Student: The target is a bacterial acyl-CoA-binding protein: MSDDVKARFEQAMERSKSLPKQPPAVLLDLYGLFKQATAGDAAGKRPGAFDIRGRAKYDAWAARKGTSASDAMGAYVAYVEKLAGN

The starting design is an antibody Fv: VH: QVQLQQSGPRLVRPSQTLSLTCAISGDTNKGRLSYDSWIRQSPSRGLEWLGRTEPLLPGKDDYAVSVKSRITVNPDTSRNQFTLQLNSVTPEDTALYYCARLTADLESFDELSAYWGQGTLVTVSS VL: QSALTQPASVSGSPGQSITISCTGTSSDIGAYNYVSWYQQHPDKAPKVLLYEVNKRPSGVSSRFSGSKSGNTASLTISGLQAEDQADYHCSSDTDNHEDVFGGGTKLTVL

The predicted pose of the binder on its target:
């Protein structure tokens, strides 16, 4: 049943590689949805204060806590479609 | 050059609110993520991290447990500054207060940049 | 007192190498690679020397290096110079998402 969402998600991931350069906030939103979809709720140590990139990525992932894998995949697909001009 | 300029009172009465401002000049925020912190230093406690803004998680700013019930760090991006409010101060809050900004480019492998204010000695006394 | 333990003082002669230790627990230094070191000259703000154990910000001399083993992180200063006389502070993240500092180490260059 989730195979259709997963297939669209994998297609969206490939499509995202050809998007024009995106603002950092957009890239972090996509990353957070990707991590929620593939790894579930944020886990592990939040990166330290000097690891700005790692902390930003962890926080973008953590903002999606509680979202199911299939909902995160759907949200990711919709986001990429919007950015691609669909 | 990026400079952090601190301002605020140097004497605060017990039970009042300590308010400090850190104004940043020479910095652009384009394409960079910034985390803003307050740190204090006293002879008895050494350096203490107090709090940090969370630009990606509004309302979820990160505060030291020892002051968490009394502290707020507020960004003001329109003025390129941020503030510290520490409520209900006691003489134990007497310290040299520093603001700091850490920045990094999200899309490059560039190293972080760290900037500190000049320090403000705040005395809490009757 | 301080969550991280540093020696109160160390000394060395110009040209020597010295090491300053910073000992924590399995819940901070032992668990994570989020150790930072700061140099502080008298009447000056601290300056970041190292972060993430051994990474140097731009403009910091390669004479400063860092390592950790178990629950202990170390700052090594090679080719000691008179200008290295300062206070040195370590810090680490913890499981509670706090930054904690050591008590500081006064380095004297003789």
């Amino acid at each position: 049943m989730s195979d259709d969402v997963k297939a669209r998600f994998e297609q969206a991931m490939e499509r995202s590689k050809s998007l024009p350069k995106q603002p950092p906030a957009v890239l972090l939103d996509l990353y957070g949805l990707f991590k929620q979809a593939t790894a579930g709720d944020a886990a592990g140590k939040r990166p330290g204060a000097f690891d700005i990139r790692g902390r930003a990525k962890y926080d973008a992932w953590a903002a999606r806590k509680g979202t199911s894998a299939s909902d995160a995949m759907g949200a990711y697909v919709a986001y990429v479609e919007k950015l691609a001009g669909n | 050059q990026v400079q952090l300029q601190q301002s605020g009172p140097r004497l605060v009465r017990p039970s009042q609110t300590l308010s400090l401002t850190c104004a940043i000049s020479g910095d652009t925020n384009k394409g960079r993520l910034s985390y803003d912190s307050w740190i204090r230093q006293s002879p008895s406690r050494g350096l203490e991290w107090l709090g940090r803004t969370e630009p990606l998680l509004p309302g979820k700013d990160d505060y030291a447990v020892s002051v968490k019930s009394r502290i707020t760090v507020n960004p003001d991006t329109s003025r390129n500054q941020f503030t510290l409010q520490l409520n209900s101060v006691t003489p134990e809050d007497t310290a040299l207060y520093y603001c700091a900004r850490l920045t990094a480019d999200l899309e490059s492998f560039d190293e972080l940049s760290a900037y500190w204010g000049q320090g403000t000695l705040v005395t809490v006394s009757s | 007192q301080s969550a991280l333990t540093q020696p109160a003082s160390v000394s060395g002669s110009p040209g020597q190498s010295i090491t300053i230790s910073c000992t924590g627990t399995s819940s901070d230094i032992g668990a994570y690679n989020y150790v930072s070191w700061y140099q502080q000259h008298p009447d000056k703000a601290p300056k970041v020397l190292l972060y993430e154990v051994n990474k140097r910000p731009s403009g910091v001399s390669s004479r400063f290096s860092g390592s950790k083993s178990g629950n202990t992180a170390s700052l090594t200063i090679s080719g000691l110079q008179a200008e290295d006389q300062a206070d040195y502070h370590c810090s680490s993240d913890t499981d509670n998402h706090e930054d904690v500092f050591g008590g500081g180490t006064k380095l004297t260059v003789l």

How does it sit on the target?

Tutor: It has no reliable predicted placement. Every structure and binding outcome here comes from modelling the interface, not from measurement. Residues are numbered sequentially along each chain, rather than by an antibody scheme. Each trial is compared with the best design so far, the template.

Student: What does light-chain Tyr32Asp do?

Tutor: Predicted affinity is about the same, so the template stays. In CDR-L1, Asp32 makes a backbone hydrogen bond to target Lys45, but the start offers no dependable contacts for comparison.

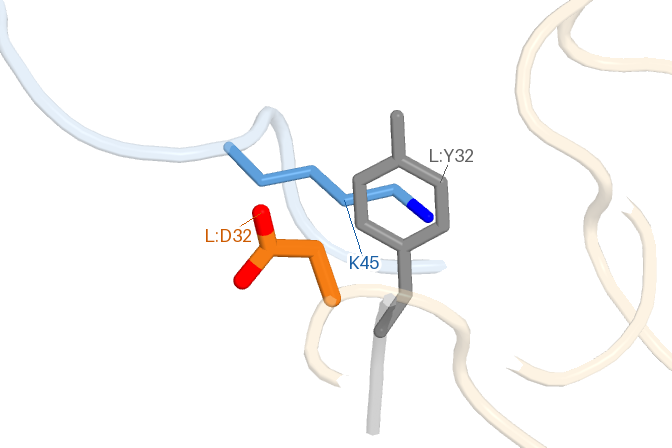
Light-chain Tyr32Asp near target Lys45, with the old binder laid onto the new pose, the old side chain gray, the new one orange and the target blue. Each close-up shows one of several predicted models, with close polar atoms joined by dashes; the discussion ignores those that don't recur across predictions.

Student: And heavy-chain Asp105Asn with light-chain Tyr51Trp?

Tutor: Computed binding goes down, and neither is kept. These edits lie in CDR-H3 and the light-chain framework, respectively. Neither design settles into a trustworthy pose, so contacts cannot explain the drop.

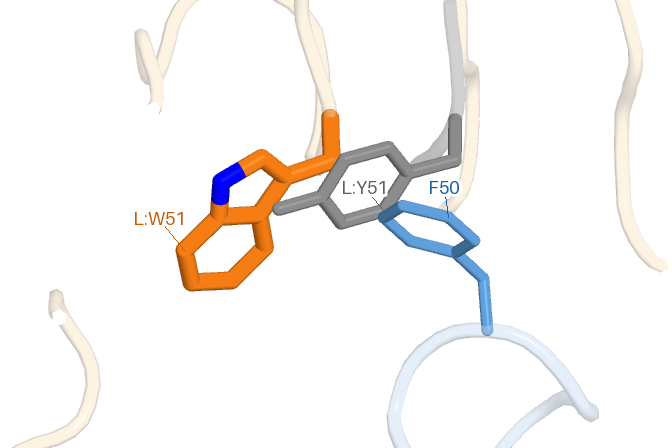
Light-chain Tyr51Trp beside target Phe50.

Student: What about heavy-chain Tyr35Val and Lys60Ser?

Tutor: Predicted affinity is far higher, and this becomes the template. Val35 in CDR-H1 rests against target Ile52. Ser60 in CDR-H2 makes a backbone hydrogen bond to target Arg46 and contacts target Asp59. Smaller side chains may let the surfaces meet, though neither edit can be credited alone.

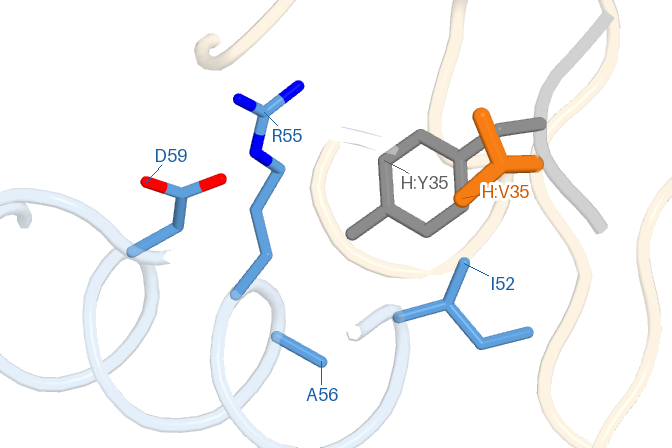
Heavy-chain Tyr35Val with target Ile52, Arg55, Ala56 and Asp59.

Student: How does heavy-chain Leu33Phe fare?

Tutor: It is predicted to be very damaging, so Leu33 stays. This CDR-H1 leucine touches target Ile52, Arg53 and Ala56, and phenylalanine adds Leu28. Despite some gains elsewhere, heavy-chain Leu106 loses target Leu27 and Leu28, and heavy-chain Glu54 loses its salt bridge to target Arg46. The ring may displace its neighbours.

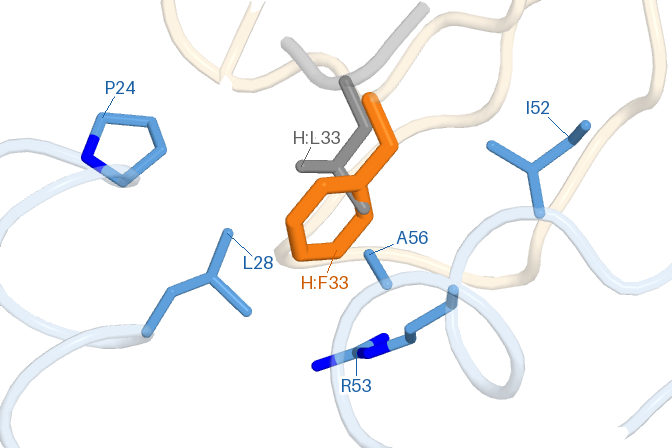
Heavy-chain Leu33Phe among target Leu28, Ile52, Arg53 and Ala56.

Student: And heavy-chain Gly31Asp with Leu33Ile?

Tutor: Computed binding goes up, and both join the template. Ile33 keeps target Ile52, trading Arg53 and Ala56 for Pro24. Gly31 only grazes target Pro24, while Asp31 also brushes target Lys21. Better hydrophobic fit or charge attraction could be responsible.

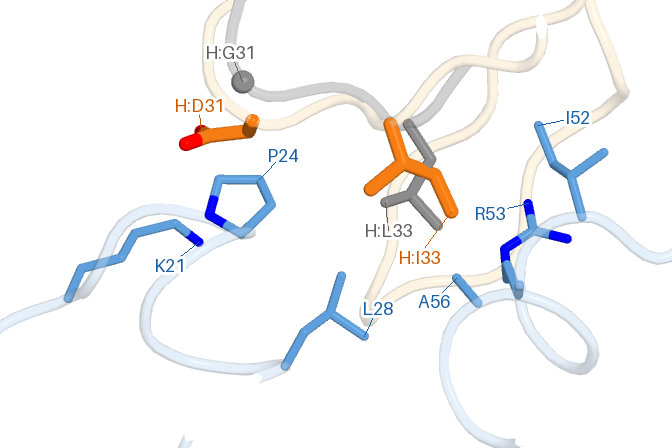
Heavy-chain Gly31Asp and Leu33Ile near target Lys21, Pro24 and Ile52.

Student: What about heavy-chain Glu54Ser with light-chain Asp93Glu?

Tutor: Predicted affinity holds level, and the template stands. In CDR-H2, Ser54 escapes the glutamate's like-charge pairing with target Asp59 but has no lasting contact. In CDR-L3, Glu93 keeps the hydrogen bond to the backbone of target Ala49 and adds a salt bridge to target Arg55.

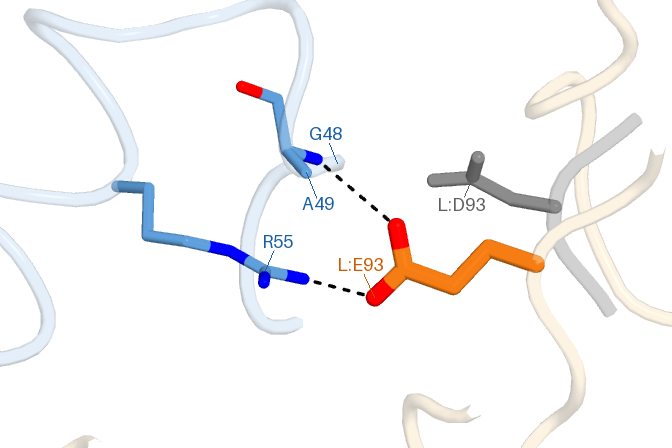
Light-chain Asp93Glu with target Gly48, Ala49 and Arg55.

Student: And light-chain Asp93Glu alone?

Tutor: That is predicted to be advantageous and is carried forward. The longer acid again reaches target Arg55 while holding Ala49. Heavy-chain Glu54 now contacts target Arg55 and hydrogen-bonds to the backbone of target Ala56, which suggests why replacing it with serine cancels the benefit.

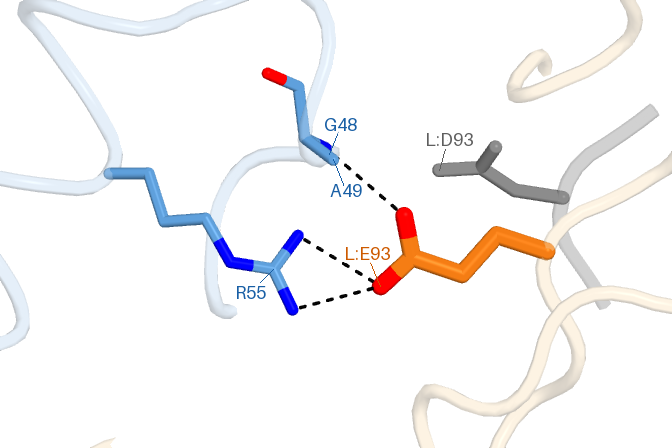
Light-chain Asp93Glu beside target Ala49 and Arg55.

Student: What happens with heavy-chain Val35Trp?

Tutor: Computed binding goes down sharply, so valine remains. Tryptophan keeps target Ile52 and adds Arg55, but heavy-chain Glu54 loses target Arg55 and Ala56, and heavy-chain Leu56 loses target Pro24. Considering the starting tyrosine too, this site seems too tight for an aromatic ring.

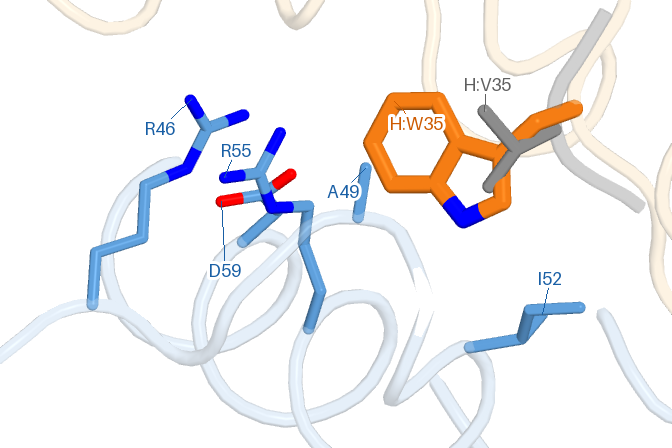
Heavy-chain Val35Trp near target Ile52 and Arg55.

Student: How about heavy-chain Leu56Gly with light-chain His97Asp?

Tutor: Predicted affinity is much lower, and both are dropped. Leu56 in CDR-H2 covers target Pro24, Ala25 and Leu28, whereas glycine scarcely reaches Ala25. In CDR-L3, Asp97 exchanges the histidine's packing against target Arg46 for a salt bridge to target Lys45. Lost hydrophobic cover is a plausible cause, but the edits are not separated.

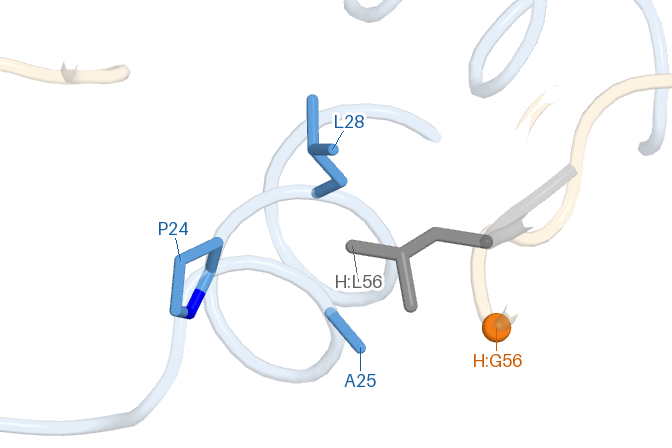
Heavy-chain Leu56Gly with target Pro24, Ala25 and Leu28.

Student: And heavy-chain Leu57Gly?

Tutor: It is predicted to be damaging, so Leu57 stays. The leucine lies against Ala56, Asp59 and Ala60 on a target helix, while glycine holds nothing steadily. Heavy-chain Leu56 also loses target Pro24 and Ala25, so glycine may loosen the loop as well as remove packing.

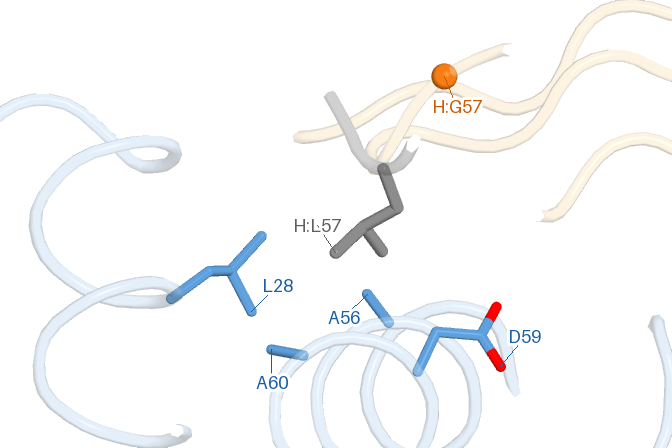
Heavy-chain Leu57Gly beside target Ala56, Asp59 and Ala60.

Student: What do heavy-chain Ser60Gly and Asp105Glu do?

Tutor: Computed binding barely moves, and neither is adopted. Gly60 only skims target Arg46 and Asp59, so the serine's contacts appear dispensable. Either acid at position 105 makes a backbone hydrogen bond to target Arg53, an interaction that need not depend on side-chain length.

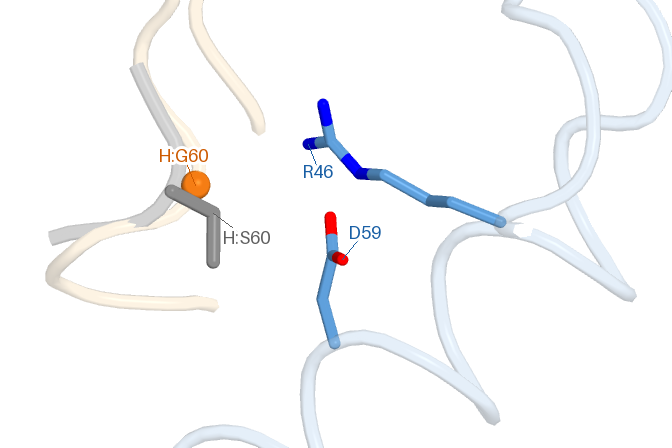
Heavy-chain Ser60Gly near target Arg46 and Asp59.

Student: And heavy-chain Arg52Ser with Ser60Tyr?

Tutor: Predicted affinity is far lower, leaving the template unchanged. Arg52 in CDR-H2 leans on target Ala49, despite the nearby positive charge of target Arg55, and serine loses that contact. Tyr60 keeps the contacts of Ser60 and adds target Ala63, but heavy-chain Leu56 loses target Leu28. Either the missing arginine or the added bulk could be responsible.

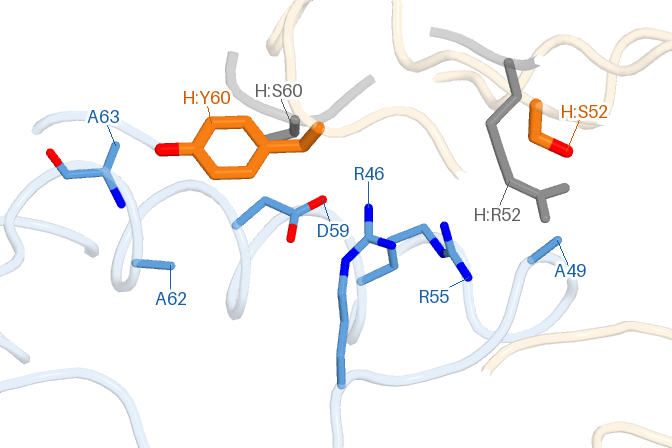
Heavy-chain Arg52Ser and Ser60Tyr with target Arg46, Ala49, Arg55, Asp59 and Ala63.

Student: What about heavy-chain Ser108Trp?

Tutor: It is predicted to be tolerated, without a gain, and is not kept. Both residues at this CDR-H3 position merely graze target Arg53, so the ring probably has little to grip or disturb.

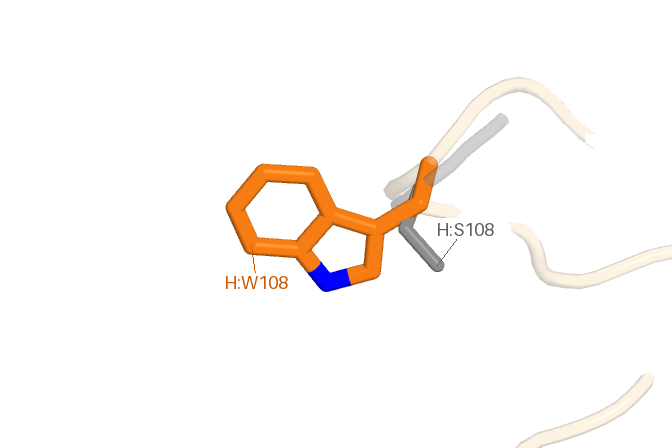
Heavy-chain Ser108Trp, with no target residue close enough to draw.

Student: And heavy-chain Ile33Val with Leu112Pro?

Tutor: Computed binding stays about level, so the template holds. Val33 keeps target Ile52 and swaps Pro24 for Ala56. In CDR-H3, Pro112 loses target Phe50 but also keeps Ile52. Retaining nonpolar contact with that isoleucine may be enough.

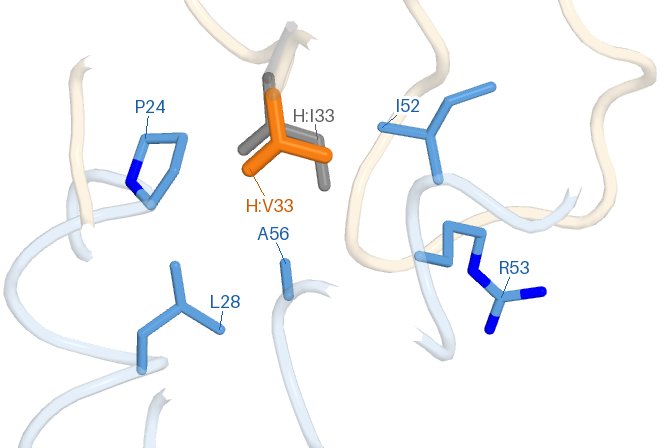
Heavy-chain Ile33Val among target Pro24, Ile52 and Ala56.

Student: How do heavy-chain Ser60Gln and light-chain Tyr32Trp fare?

Tutor: Predicted affinity is lower, and both are set aside. Gln60 still touches target Asp59 but loses the backbone hydrogen bond to target Arg46. Trp32 lies against target Lys45, as tyrosine does. Gly60 also lacks that bond in a tolerated pair, so extra bulk at either site seems a likelier cause.

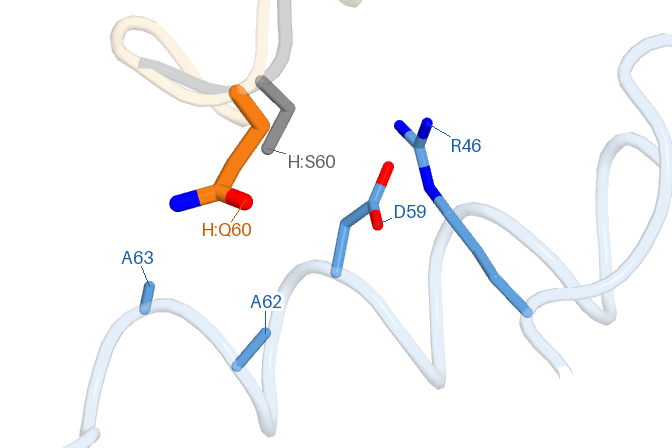
Heavy-chain Ser60Gln beside target Arg46 and Asp59.

Student: What does heavy-chain Asp31Thr do?

Tutor: Predicted affinity is essentially unchanged, and Asp31 stays. In this template it forms a salt bridge with target Lys21, whereas threonine only brushes Lys21 and Pro24. The bridge apparently contributes little, perhaps because water competes for the charges.

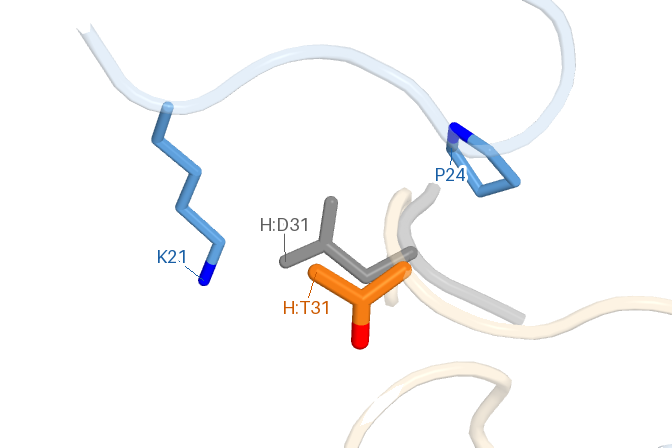
Heavy-chain Asp31Thr near target Lys21 and Pro24.

Student: And heavy-chain Leu102Tyr with Leu106Tyr?

Tutor: This CDR-H3 pair is predicted to be tolerated but no better, so it is not adopted. Tyr102 keeps target Phe50 and loses Ile52. Tyr106 retains target Pro24, Leu27, Leu28 and the backbone bond to Arg53, adding Lys57. Both sites seem to have room for rings, though opposing effects could cancel.

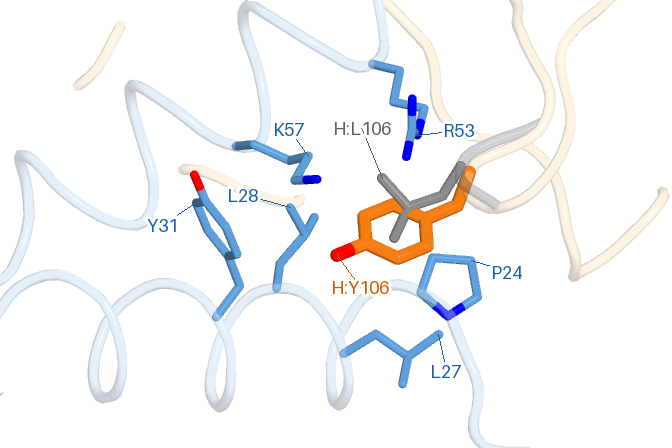
Heavy-chain Leu106Tyr with target Pro24, Leu27, Leu28, Arg53 and Lys57.

Student: Which design ranks highest overall?

Tutor: The one carrying heavy-chain Gly31Asp, Leu33Ile, Tyr35Val and Lys60Ser, plus light-chain Asp93Glu. Its predicted affinity is far higher than the start's, and its interface is modelled with confidence. Its sequence is: VH: QVQLQQSGPRLVRPSQTLSLTCAISGDTNKDRISVDSWIRQSPSRGLEWLGRTEPLLPGSDDYAVSVKSRITVNPDTSRNQFTLQLNSVTPEDTALYYCARLTADLESFDELSAYWGQGTLVTVSS VL: QSALTQPASVSGSPGQSITISCTGTSSDIGAYNYVSWYQQHPDKAPKVLLYEVNKRPSGVSSRFSGSKSGNTASLTISGLQAEDQADYHCSSETDNHEDVFGGGTKLTVL

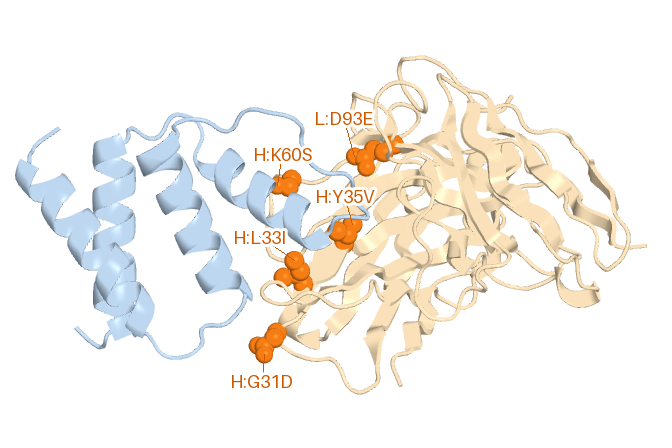
The whole final complex, target pale blue and binder pale orange, with side chains that differ from the start as orange spheres.

Student: What does this target want from a binder?

Tutor: The predictions favor hydrophobic cover over two patches. Around target Phe50 and Ile52 sit heavy-chain Ile33, Val35, Leu102 and Leu112, with light-chain Tyr51. The target helix bearing Pro24, Leu27 and Leu28 meets heavy-chain Leu56 and Leu106. Nearby, heavy-chain Leu57 covers target Ala56 and Ala60. Compact, branched side chains suit heavy-chain 33 and 35, and small ones appear to suit heavy-chain 60, although that position never changes alone.

For target Arg46 and Arg55, the predictions favor acidic partners, notably glutamate at light-chain 93 and heavy-chain 54, with heavy-chain Asp62 bridging to both arginines.

They disfavor aromatic rings at heavy-chain 33 and 35, and glycine at heavy-chain 57. Paired edits also caution against stripping heavy-chain Leu56 or Arg52. An added contact appears useful only when the surrounding packing largely survives.